Editing a minibinder against the small subunit of a nitrite reductase

A site made mostly of loops asks a binder to cover nonpolar side chains while also accommodating exposed backbone groups and nearby charges. The assimilatory nitrite reductase [NAD(P)H] small subunit from Planctomycetota presents such a site, with proline, methionine and tryptophans among acidic and basic residues. The binder is a helical minibinder of 74 residues. All structures here are computed, and each effect on binding is a judgment from the predicted interface, not a measurement.

Target sequence: MSEFETVGKVSDFEENVGQAHPVNGRMVAVFMRNGEFSAIDDLCPHMGASLAEGHVEEDTVTCPWHAWRFCIKDGTWEDNPRVKVDSFEVRVVGEDVQVRVND

Starting binder: SNPVVANNERIMRNMELPPKLKRLVEELVEAETYEAKIRVLERILAEIDPKDPDYQFLSIVSNDMIELLRKMLQ

Each mutant is built on the template, meaning the best design so far, and compared with it. Edits always name binder residues.

The first mutant is N7R. In helix 1, N7 lies against target L43 and hydrogen-bonds to its backbone. Following N7R, predicted binding is reduced. The mutant cannot be placed reliably on the target, so its contacts are unknown. Arginine may be too long for this backbone bond, or unwelcome near target R26.

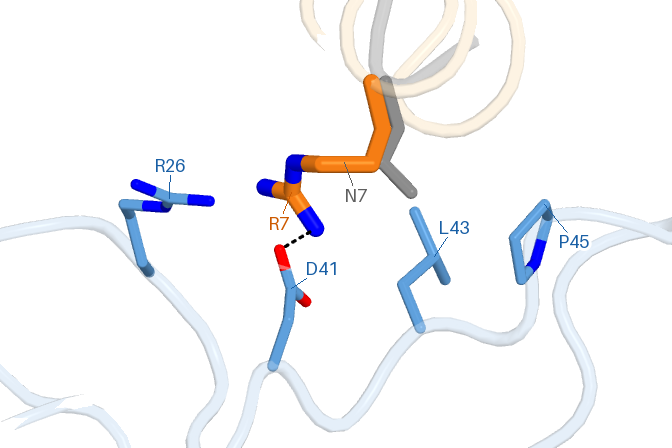
N7R near target R26, D41, L43 and P45, with the old side chain gray, the new one orange and target residues blue. Dashes in these pictures mark polar contacts in a single prediction; only those that persist from model to model count as bonds in the text.

I11V shortens a helix 1 side chain that rests on target P45. Assuming the binder acquires I11V, the complex is expected to be less stable. Valine only grazes target P45, V83 and K84, suggesting that isoleucine's extra carbon is needed to close the gap.

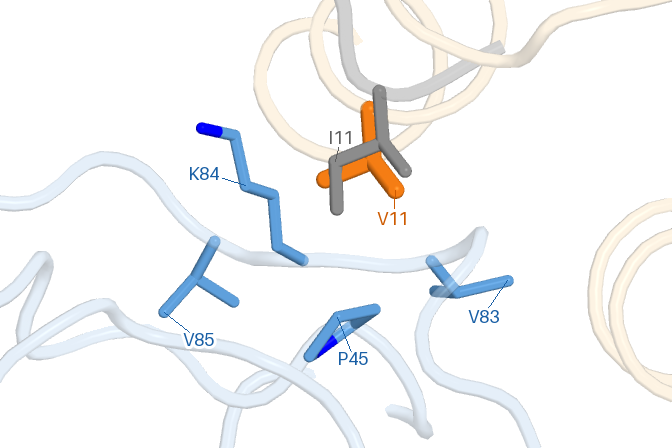
I11V with target P45, V83, K84 and V85.

N8I+R10E alters two helix 1 residues. N8 sits against target P45 and hydrogen-bonds to its backbone, while R10 leans on the similarly charged target R26. Versus the template, the mutant is predicted to bind far worse. No dependable arrangement emerges. Isoleucine has no side-chain hydrogen-bond donor, and glutamate may be repelled by target D41 and D86, but the two effects cannot be separated.

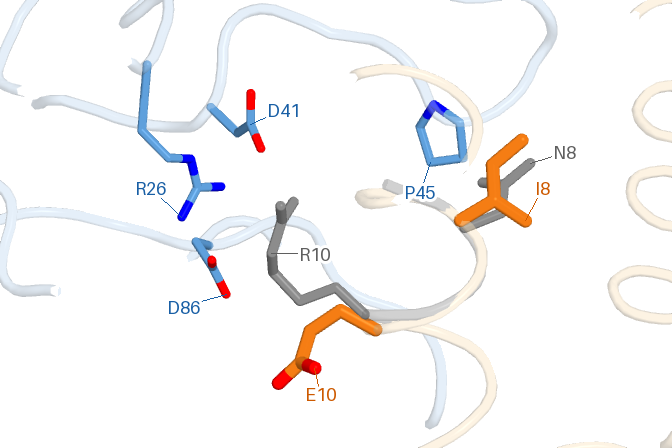
N8I+R10E with target R26, D41, P45 and D86.

F57L edits helix 4, where F57 nestles among target P45, W68, W77 and V83. The computed result for F57L against the template: far worse. The binding geometry becomes uncertain. Leucine is also hydrophobic, so the patch probably calls for the size and flat face of a ring.

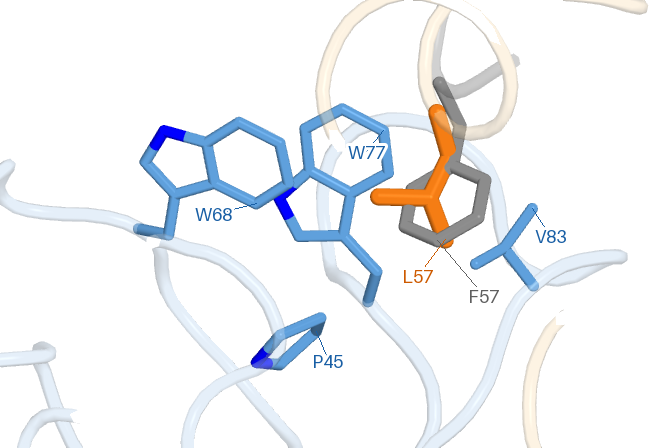
F57L with target P45, W68, W77 and V83.

N8Q+E16K changes N8, the partner of the target P45 backbone, and loop residue E16, which makes a backbone hydrogen bond to target R82. What the pair does to modelled binding is weaken it. K16 keeps the backbone bond. Q8 bonds to the backbone of target P45 and H46 but no longer rests on the proline. The lost packing, or a lysine near target R82, may outweigh the added bond.

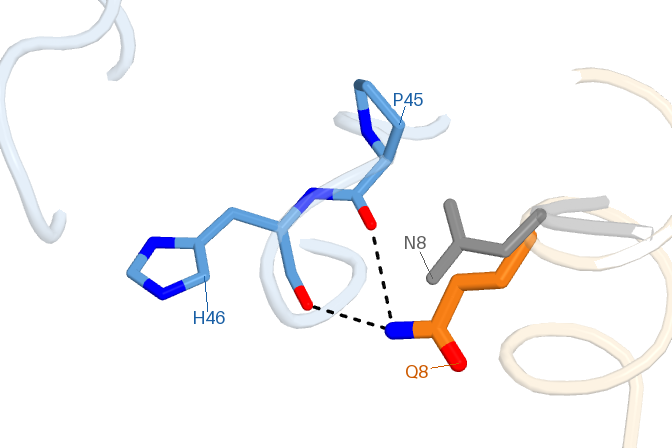
N8Q with target P45 and H46.

R10D+I11V reverses the charge beside target R26 and again trims the side chain on target P45. Following these edits, predicted binding is sharply reduced, and no trustworthy placement is found. Since I11V alone costs less, R10D appears to add harm of its own, perhaps by bringing an acid toward target D41 and D86.

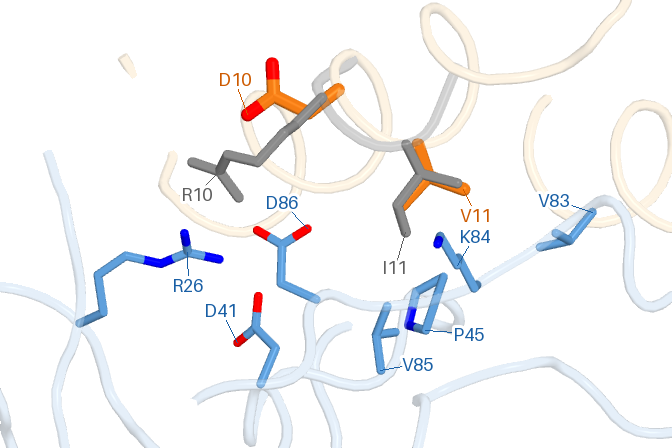
R10D+I11V with target R26, D41, P45, V83, K84, V85 and D86.

E32R+K51D reverses two charges in binder loops, neither in sustained contact with the target. With these edits, the complex is expected to be more stable, and the mutant becomes the template. The new residues also make no lasting contact. Elsewhere, binder V4 gains packing with target L43 and binder I60 with target H46, while binder N7 loses its backbone bond and binder R10 stops leaning on target R26. These shifts do not clearly explain the gain; an indirect effect on fold or charge distribution is possible.

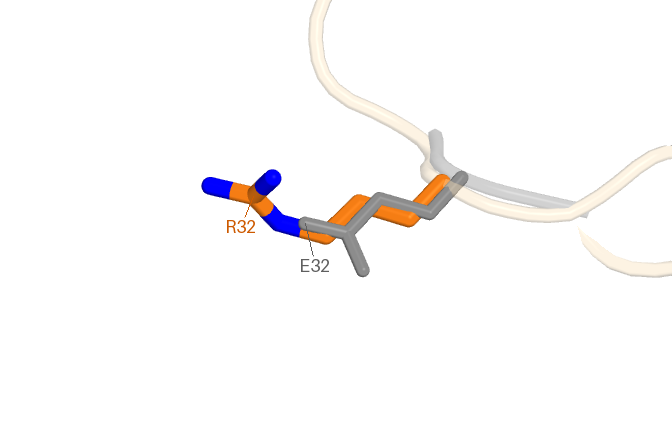
E32R, with no target residue near enough to draw.

V4Y+N7Q enlarges two helix 1 residues: V4 touches target L43 and M47, and N7 touches target L43. Versus the template, the mutant is predicted to bind worse. Y4 lies on target P45, M47 and G48 and bonds to the P45 backbone. Q7 meets target D41 and bonds to the L43 backbone. Binder R10 gains salt bridges to target D41 and D86, but binder L68 leaves target M47. The added bulk may shift the binder at a cost the new contacts cannot repay.

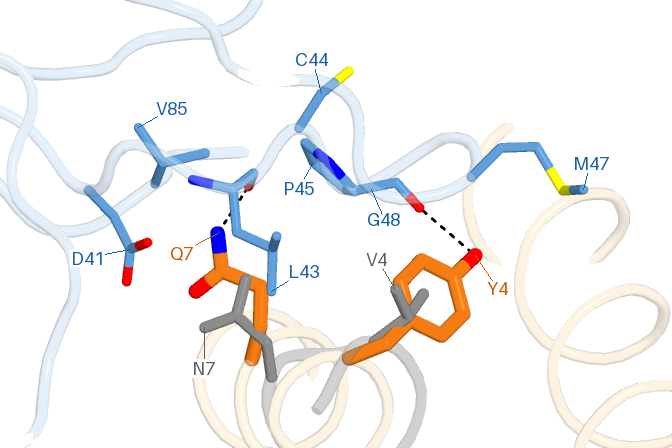
V4Y+N7Q with target D41, L43, P45, M47, G48 and neighbours.

F57A+D64T edits helix 4, where F57 fills the patch around target W68 and W77, and D64 hydrogen-bonds to target H46 and touches M47. The prediction for this pair against the template reads far worse, with no reliable bound structure. Given F57L, losing the ring could be enough, so the effect of threonine remains unknown.

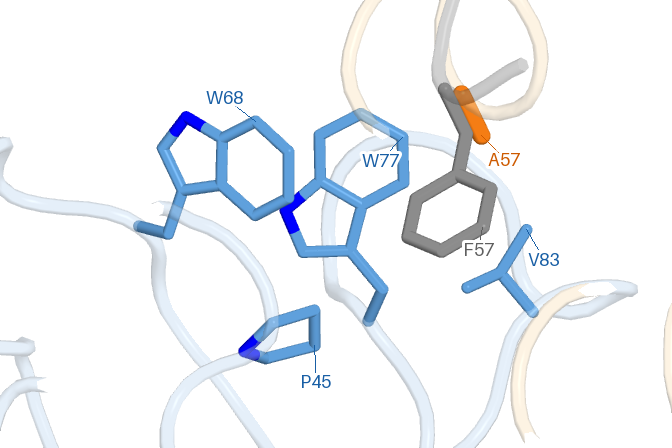
F57A laid onto the earlier design's pose, with target P45, W68, W77 and V83.

D64W changes only the aspartate that contacts target H46 and M47. What it does to predicted binding is weaken it greatly. Tryptophan lies against both but lacks the hydrogen bond. Binder V4 and L68 lose target M47, although V4 reaches target G48 and binder R10 pairs with target D86. The large ring probably crowds the other side chains off the methionine.

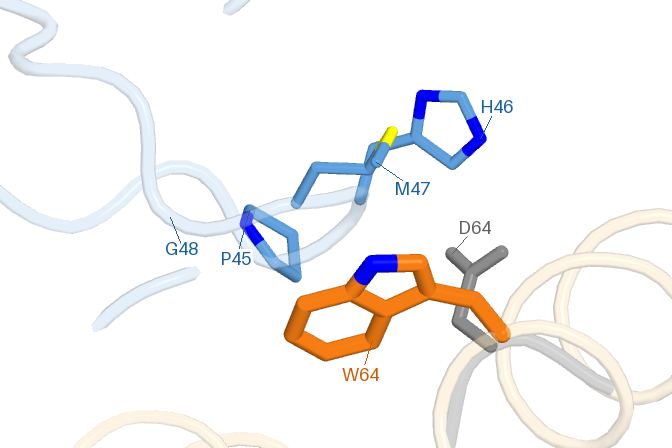
D64W with target P45, H46, M47 and G48.

V4I+D54W changes V4, on target L43 and M47, and helix 4 residue D54, which in this template only brushes target N80 and R82. Following V4I+D54W, computed binding is essentially unaltered, and the template stays. I4 contacts target M47 and G48, and W54 skims target N80. Binder R10 gains contact with target R26, binder P53 a backbone bond to target N80, and binder Q56 contact with target W77. Both edits may be tolerated, or their effects may cancel.

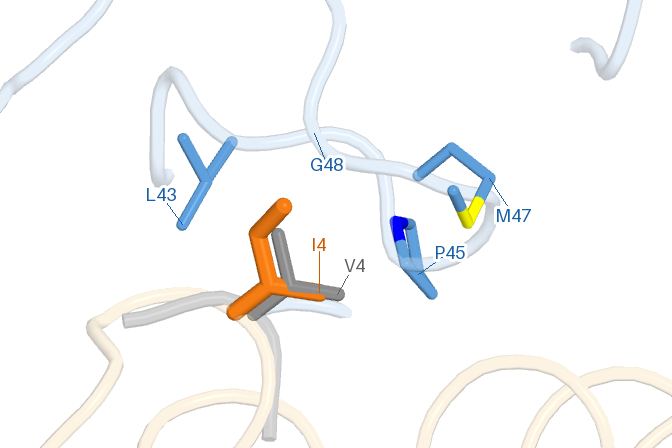
V4I with target L43, P45, M47 and G48.

N7Q now comes alone, at a residue that touches target L43 without a hydrogen bond. Assuming the binder acquires N7Q, the modelled complex is more stable, and the edit is kept. Q7 bonds to the target L43 backbone and lies against L43 and P45. Binder R10 regains target R26 and forms a salt bridge with target D41, and binder D54 gains a backbone bond to target R82. Binder V4 loses target L43, and binder D64 its bond to target H46. An extra methylene plausibly gives the neutral amide the reach it needs. This also points to V4Y as the liability in V4Y+N7Q.

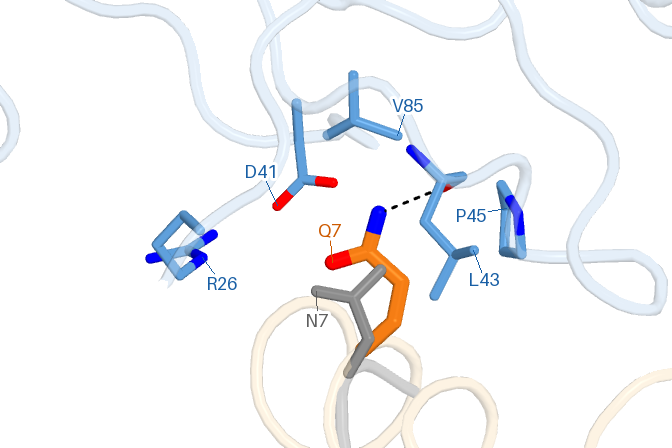
N7Q with target R26, D41, L43, P45 and V85.

V61H replaces a helix 4 valine in light contact with target P45 and W68. Versus the template, V61H is predicted to bind far worse. Its position on the target is unresolved. A larger, polar ring may not fit this nonpolar space.

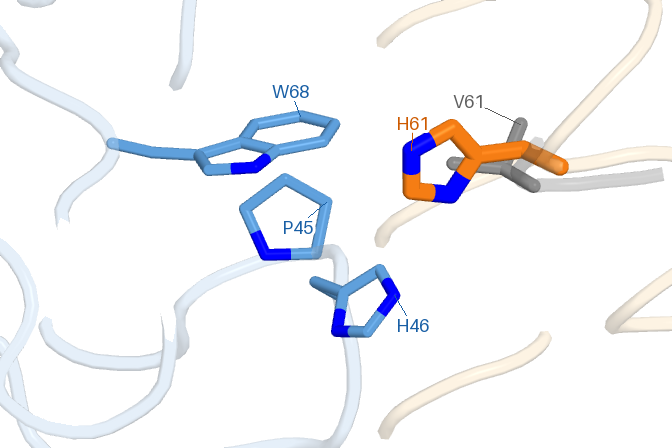
V61H with target P45, H46 and W68.

N8R+M15Y changes N8, bonded to the target P45 backbone, and loop residue M15, which rests on target V83. The computed comparison with the template comes out far worse, without a credible docked arrangement. Either bulkier residue could be responsible, though the result echoes the earlier mutants that replace N8.

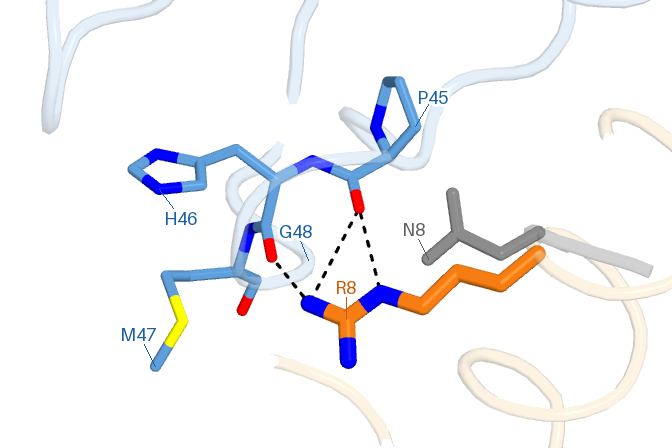
N8R with target P45, H46, M47 and G48.

R39E+Q56E puts acids in helices 3 and 4, at positions with no persistent target contact. What the pair does to predicted binding is strengthen it, and both edits join the template. E39 makes no stable contact, and E56 sits near the like charge of target D79. Binder D54 trades its backbone bond to target R82 for packing there and a hydrogen bond to target N80, and binder D64 regains its bond to target H46. Packing is lost between binder Q7 and target L43, and between binder I11 and target V85. The edited residues' own contacts do not explain the gain; helix 4 may settle differently.

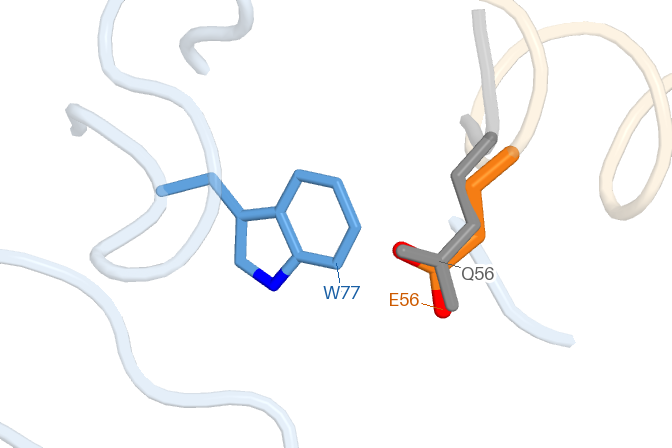
Q56E with target W77.

N8S+V61I shortens N8, on target P45, and enlarges V61, at the edge of target P45 and W68. Following these edits, predicted binding is greatly reduced. S8 loses the hydrogen bond and hardly reaches target P45, while I61 presses on target P45 and W68. Binder V4 gains target G48, binder Q7 regains packing with target L43, and binder E56 leaves target D79. Losing the asparagine is a likely cost, but crowding by isoleucine cannot be excluded.

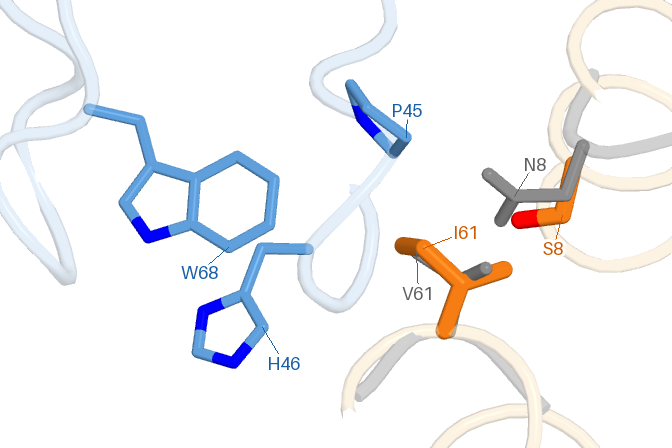
N8S+V61I with target P45, H46 and W68.

The best design overall carries N7Q+E32R+R39E+K51D+Q56E. It is predicted to bind far better than the start, with a confidently modelled interface.

Final binder: SNPVVAQNERIMRNMELPPKLKRLVEELVEARTYEAKIEVLERILAEIDPDDPDYEFLSIVSNDMIELLRKMLQ

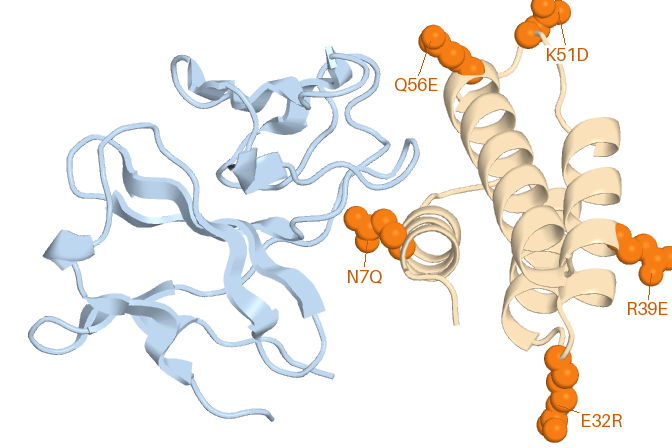
The final complex, with the target pale blue, the binder pale orange and side chains that differ from the start as orange spheres.

The predictions favor a binder that meets the target's loop backbone with neutral amides from helix 1: Q7 for target L43 and N8 for target P45, with I11 long enough to cover the proline. They favor keeping binder R10, which finds salt bridges to target D41 and D86 despite lying beside target R26. On helix 4, they favor aromatic F57 against target W68, W77 and V83, a small nonpolar V61, and a compact, polar D64 by target H46. Binder V4 and L68 flank target M47, binder I60 covers target H46 and W68, and binder M15 rests on target V83. Charge edits outside this core can help, though only pairs are tested here. The changes to avoid are shrinking binder positions 11 or 57, placing arginine at 7 or an acid at 10, introducing rings at 61 or 64, and probably replacing N8 or putting tyrosine at 4.